The starting design was a 69-residue minibinder that lay against a conserved barrel domain protein of the Cupin 2 family from Acidobacteriota.

Target sequence: MPNRRDLFKLTALNALAAFAADKLPNSTRGSAQANVTHETFGDVHVYFDGPTDQLSAMTAGSLLLKPGMSPHPPHQHPEEEIMLVTEGTGEISINGKITKVANGSMMFCEANVSHGIVNTGGVPMMFYYYKWKR

Starting binder: SMEEEIAEIVKKLKKLKKEAKSIKELYRELERIRNYAKRNGYSEEAMLIVDLLAGMVIDDFEYKRKNPV

The two are predicted to dock like this:
């Protein structure tokens, strides 16, 4: 029988494991099933957010970004990220390097590299984002 | 048991993590969950785990708010 300290540690570890999000199921989701957040800069739809068999975290969603806006200043995070622009025009930065983007433009950014996006057009910009880590 | 108590807290916190829409709502609901644990006689050790998990919920919410995409 484990002593009290070992039982506390096991309970804490089991709680942390159980607290992890459930593995994402095989599924298809439309915008109606996405979790929507209305921000001052635009509408964020999160379609998938959780672990997979191969990834400790994966998030997939979209942002309908208002003219002139950015969701945040350029930032970095441990997740690798792809962004796909499907509507509108703007600029993507990677380590301060600016690339003009439009429908069909795709960004890949590896972990902990500074990146950002801004809608420089006069109409809403739609882009999808996919980020993940092991 | 402590295991059963913590399993109940995990259930409540996972629901809150998915559903909270603001930091104000998050703190309010976390306080309610903490009070639930206290009313149900959770030990000092169990309350440490409750507070640990609550802190993780806050950190996750703040991370996602700062990194919306």
């Amino acid at each position: 029988m484990p002593n009290r300290r070992d039982l506390f540690k096991l309970t804490a570890l089991n709680a942390l494991a159980a607290f992890a999000a459930d593995k994402l199921p095989n599924s298809t989701r439309g915008s109606a099933q996405a979790n929507v957040t209305h921000e001052t800069f635009g509408d964020v739809h999160v379609y998938f957010d959780g672990p997979t068999d191969q990834l400790s975290a994966m998030t997939a969603g979209s942002l309908l970004l208002k003219p002139g806006m950015s969701p945040h200043p350029p930032h970095q995070h441990p997740e690798e990220e792809i962004m796909l622009v499907t509507e509108g025009t703007g600029e993507i930065s990677i380590n301060g390097k600016i690339t003009k983007v439009a429908n069909g433009s795709m960004m890949f950014c590896e972990a902990n590299v500074s990146h950002g996006i801004v809608n420089t057009g006069g109409v809403p910009m739609m882009f999808y984002y996919y980020k993940w880590k092991r | 048991s402590m295991e059963e108590e913590i399993a109940e807290i995990v259930k409540k916190l996972k629901k809150l993590k998915k559903e909270a829409k603001s930091i104000k709502e998050l703190y309010r609901e976390l306080e309610r969950i903490r009070n639930y644990a206290k009313r149900n006689g959770y030990s000092e050790e169990a309350m440490l785990i409750v507070d640990l998990l609550a802190g993780m919920v806050i950190d996750d919410f703040e991370y996602k708010r700062k990194n919306p995409v």

The binder's first and third helices flanked the target's N-terminal helix, from Arg4 to Phe19, while its C-terminal tail reached the target's strands and the loop around His75. All structures and outcomes here were computed rather than measured, and could be mistaken.

The first step, K66G, removed a side chain in the binder's third helix that only grazed target His72 and His75. The variant was predicted to perform worse than its parent, the best design so far. Gly66 still brushed His72, but the tail lost contacts with target Phe41 and Lys131. Glycine may have loosened the helix end that positioned the tail.

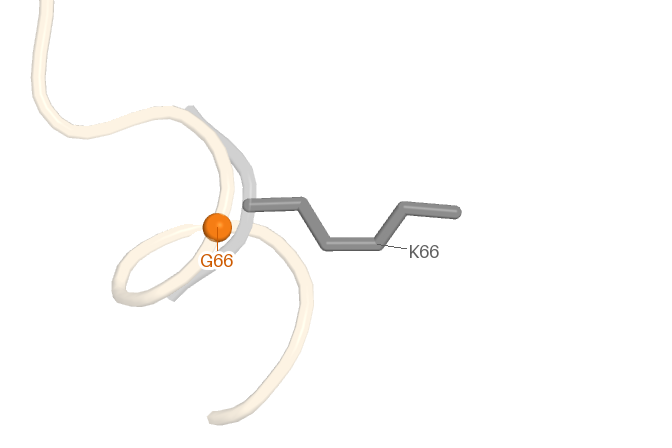
K66G, with the old side chain gray and the new residue orange; target residues, blue in close-ups, were too distant to draw here. These views use one predicted model apiece and draw its polar contacts as dashes; the discussion ignores those that don't recur across predictions.

V57T placed a hydroxyl on a third-helix residue that rested against target Phe19. Modelled engagement improved, and this variant became the parent. Thr57 only skimmed Phe19, while binder Lys17 now met the ring and binder Ile6 and Val10 left target Thr11 and Ala15, respectively. The helices may have settled differently, though the contacts did not clearly explain the gain.

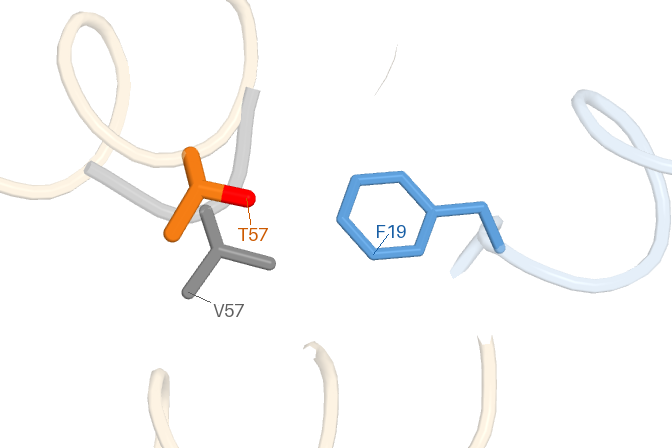
V57T beside target Phe19.

N67T replaced a tail residue that hydrogen-bonded to target His75 and, through its backbone, to Lys131. The computed interface was plausibly less stable. Thr67 still touched His75 but made neither bond, suggesting that its short, branched side chain was a poor substitute for the amide.

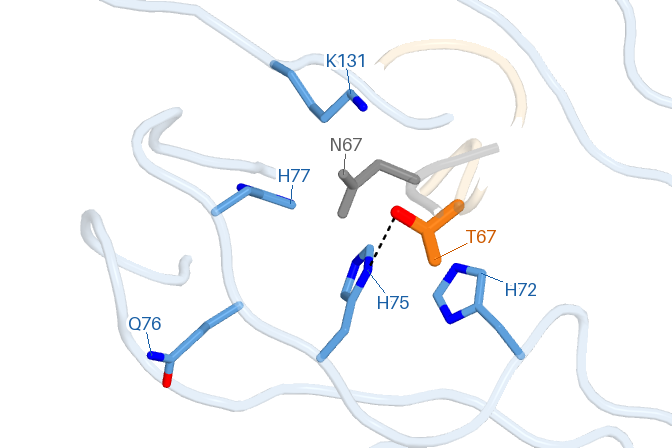
N67T with target His72, His75, Gln76, His77 and Lys131.

V69F enlarged the binder's terminal residue, which sat among target Leu63, Pro71, Phe127 and Tyr129. Binding was expected to stay about the same, so valine was retained. Phe69 additionally reached target Phe41, Val44 and His72 and formed different backbone hydrogen bonds, but binder Asn67 lost its hold on target His75. Gains and losses may have cancelled.

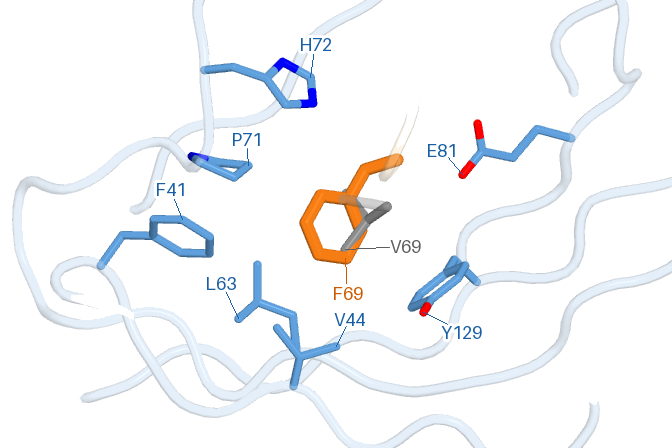
V69F among target Phe41, Val44, Leu63, Pro71, His72, Glu81 and Tyr129.

L13E changed a first-helix leucine that leaned on target Phe19. In the prediction, it fared worse than the parent. Glu13 still reached the ring, so the cost probably came from placing a carboxylate, which prefers water, against a nonpolar surface.

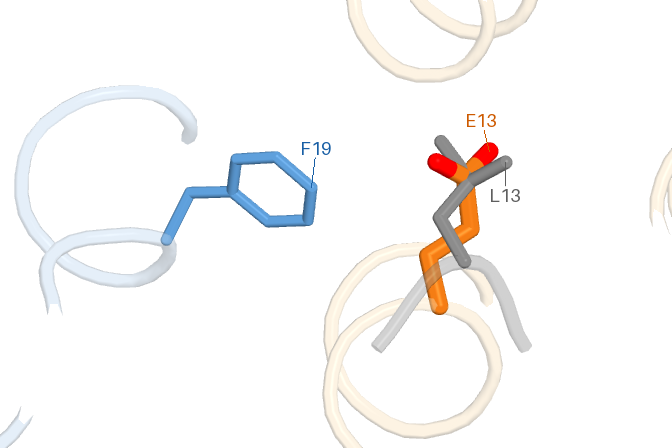
L13E next to target Phe19.

V10F put an aromatic ring where the first helix met target Ala18 and Phe19. Predicted engagement fell sharply. The variant could not be placed reliably on the target, leaving its contacts unknown; the ring may simply have been too large for the space valine filled.

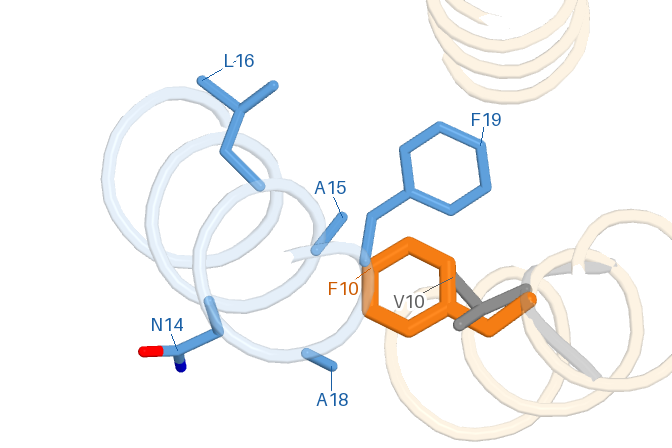
V10F laid onto the parent's pose, with target Asn14, Ala15, Leu16, Ala18 and Phe19.

I49T altered a third-helix residue nestled against target Phe8, Thr11 and Ala12. The modelled interface looked far less stable. Thr49 made only glancing contact with target Phe8 and Ala15, and the tail lost touch with target Phe127. The smaller, more polar side chain probably left this mostly hydrophobic patch poorly covered.

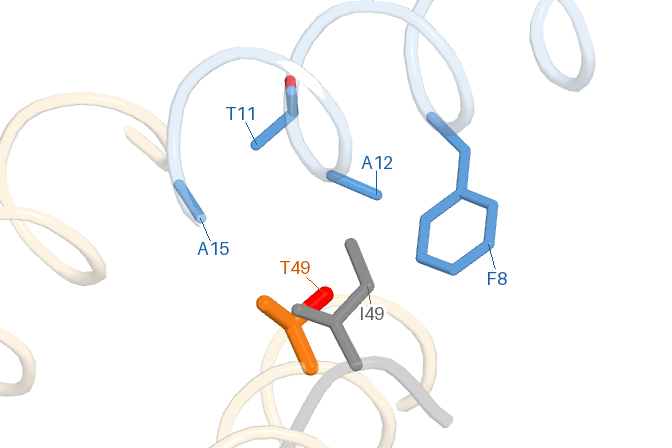
I49T with target Phe8, Thr11, Ala12 and Ala15.

K14P replaced a first-helix lysine that lay along target Phe19 and hydrogen-bonded to the backbone of Ala18 and Ala20. Binding was predicted to weaken greatly. Pro14 made no lasting contact, and binder Val10 lost Phe19. Besides removing the lysine's bonds, proline likely distorted the helix, since it lacks a backbone amide hydrogen.

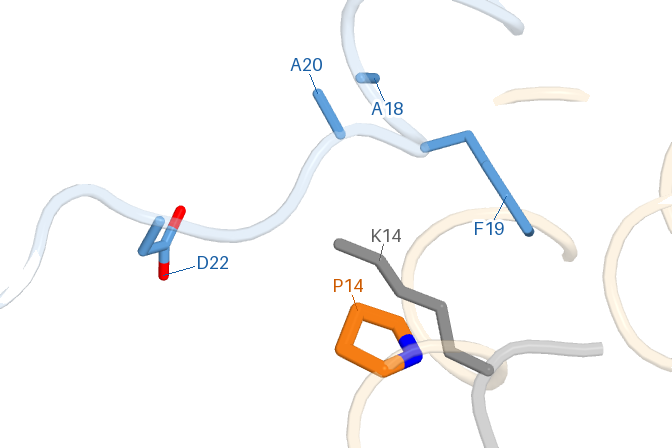
K14P near target Ala18, Phe19, Ala20 and Asp22.

K17Y exchanged the first-helix lysine that had come to rest on target Phe19 after V57T. The variant performed far worse than the parent in the model. Tyr17 found no consistent partner, perhaps because a rigid ring could not follow the path of a flexible chain.

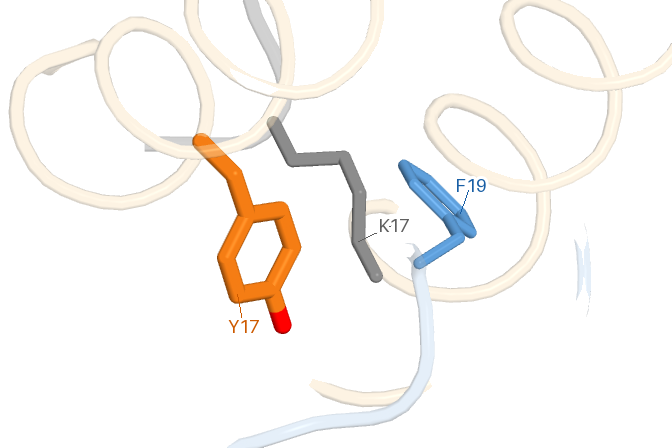
K17Y beside target Phe19.

Y63E replaced a third-helix tyrosine that touched target Pro78 and hydrogen-bonded to Glu79. Computed engagement was reduced. Glu63 held no stable contact, and the tail's contacts shifted. Losing the ring and its hydroxyl probably mattered, and Glu79 may also have repelled the new charge.

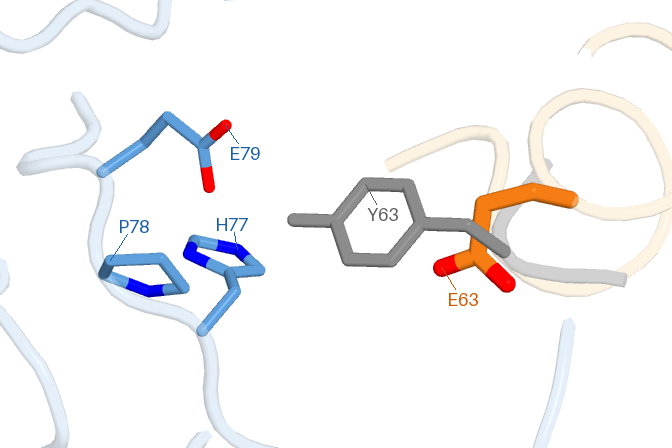
Y63E with target His77, Pro78 and Glu79.

E45W changed a third-helix glutamate that formed a salt bridge with target Arg4 and touched Phe8. The predicted interface was plausibly as stable as before, and the replacement was not kept. Trp45 lay against both residues, so its broad surface may have made up for the lost charge pair.

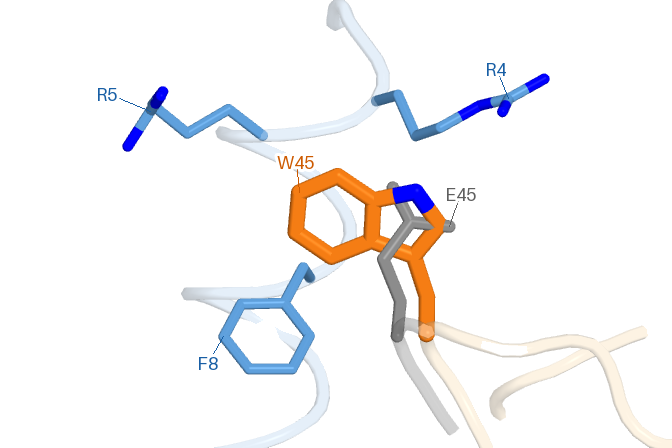
E45W near target Arg4, Arg5 and Phe8.

P68I replaced the tail proline that contacted target Phe41, Pro71 and His72. Expected binding stayed about level, and the parent stood. Ile68 touched target Phe41 and Val44 and made a backbone hydrogen bond to Tyr129, while binder Val69 lost its bond to target Lys131. This looked like an even trade.

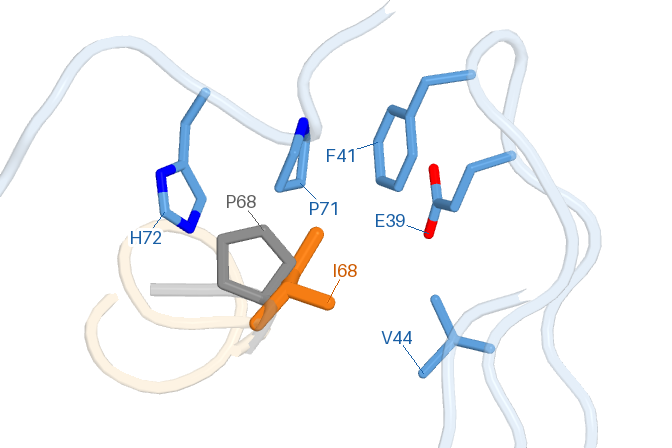
P68I among target Glu39, Phe41, Val44, Pro71 and His72.

K17R returned to binder Lys17, which lay against target Phe19. The variant was predicted to outperform the parent and took its place. Arg17 kept that contact and added a hydrogen bond to the backbone of Phe19. Unlike tyrosine, arginine retained a flexible stem, which probably let it cover the ring while its guanidinium reached the main chain.

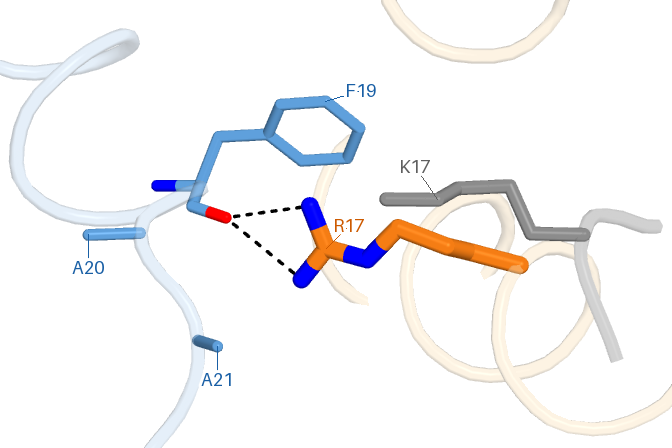
K17R with target Phe19, Ala20 and Ala21.

L48Y, made on the V57T+K17R parent, changed a third-helix leucine adjoining target Phe8. Modelled engagement was comparable, and leucine stayed. Tyr48 met the same ring and nothing new, so its extra size apparently added little.

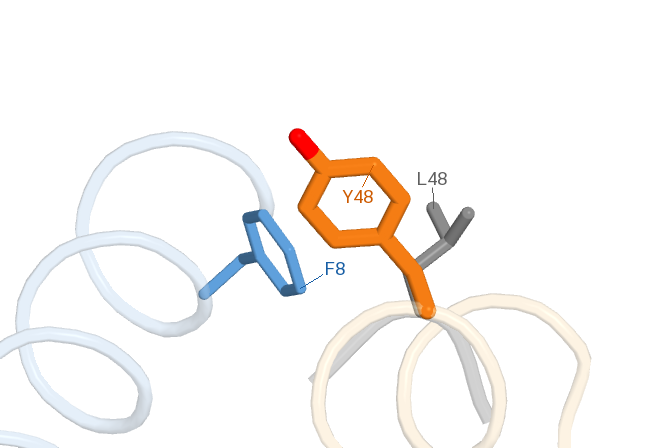
L48Y beside target Phe8.

N67T was then repeated on this parent, where Asn67 still bonded to target His75 and Lys131. The computed interface again appeared less stable. This time Thr67 kept the backbone bond to Lys131 and touched target His75 and His77. Both attempts lost the asparagine's bond to His75 and the contact between binder Pro68 and target Phe41, making these the likelier causes.

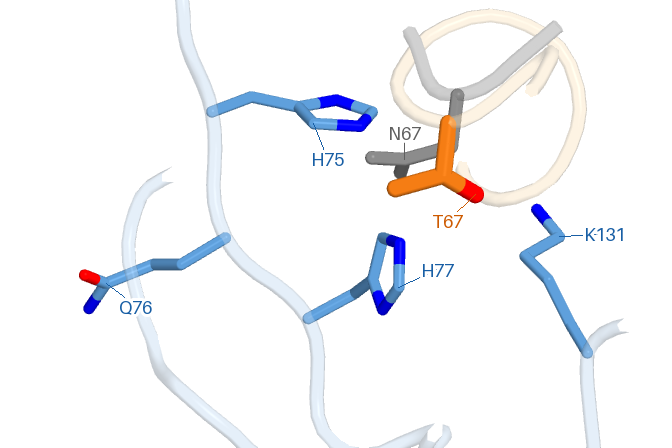
N67T near target His75, Gln76, His77 and Lys131.

Y63F removed only the hydroxyl from binder Tyr63, which rested on target Pro78 and Glu79 and hydrogen-bonded to the latter. Binding was expected to weaken severely. Phe63 kept no persistent contact despite retaining the ring. Together with Y63E, this suggested that donating a hydrogen bond to Glu79 held the side chain in place.

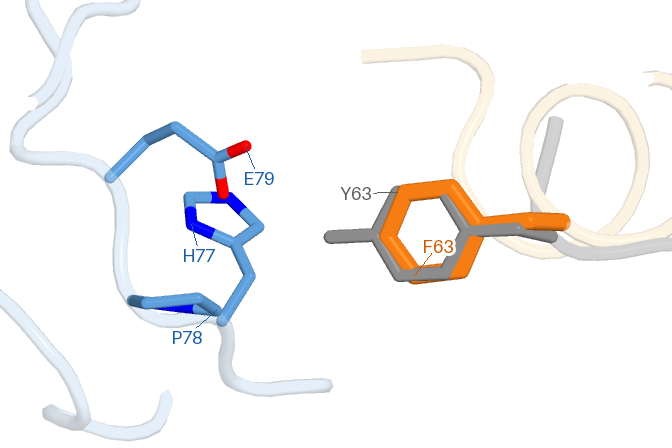
Y63F with target His77, Pro78 and Glu79.

P68I also recurred, with the parent's proline now touching target Phe41 and His72. The variant was predicted to perform on par with the parent and was not adopted. Ile68 again met target Phe41 and Val44 and bonded through its backbone to Tyr129, so the site seemed to accept either nonpolar residue.

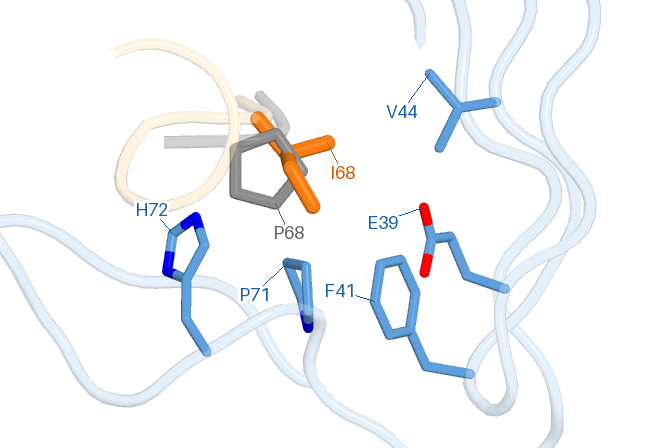
P68I with target Glu39, Phe41, Val44, Pro71 and His72.

The best design overall was V57T+K17R, which had a confidently modelled interface and was predicted to bind far better than the starting design.

Final binder: SMEEEIAEIVKKLKKLRKEAKSIKELYRELERIRNYAKRNGYSEEAMLIVDLLAGMTIDDFEYKRKNPV

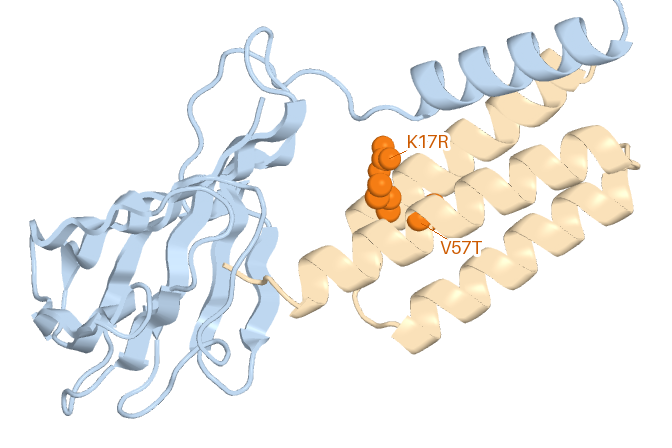
The whole final complex, with the target pale blue, the binder pale orange and the V57T+K17R side chains as orange spheres.

The predictions favored a binder that enclosed target Phe19 and hydrogen-bonded to the backbone around it. On the binder's first helix, that meant compact Val10, nonpolar Leu13 and the long, flexible donors Lys14 and Arg17. On the third helix, Leu53 and Met56 also touched Phe19 but were never varied, and threonine was preferred to valine at position 57. Further along the target helix, the patch around Phe8 called for a substantial hydrophobic side chain such as binder Ile49. At the target's loop, the models favored specific polar partners: binder Tyr63 for target Glu79, and binder Asn67 for target His75.

Binder positions 45, 48, 68 and 69 tolerated the larger hydrophobic or aromatic residues tried, without predicted gain. The predictions argued against aromatic rings at 10 and 17, a negative charge at 13, proline at 14, a small polar residue at 49, glycine at 66, and losing the side-chain hydrogen bonds at 63 and 67.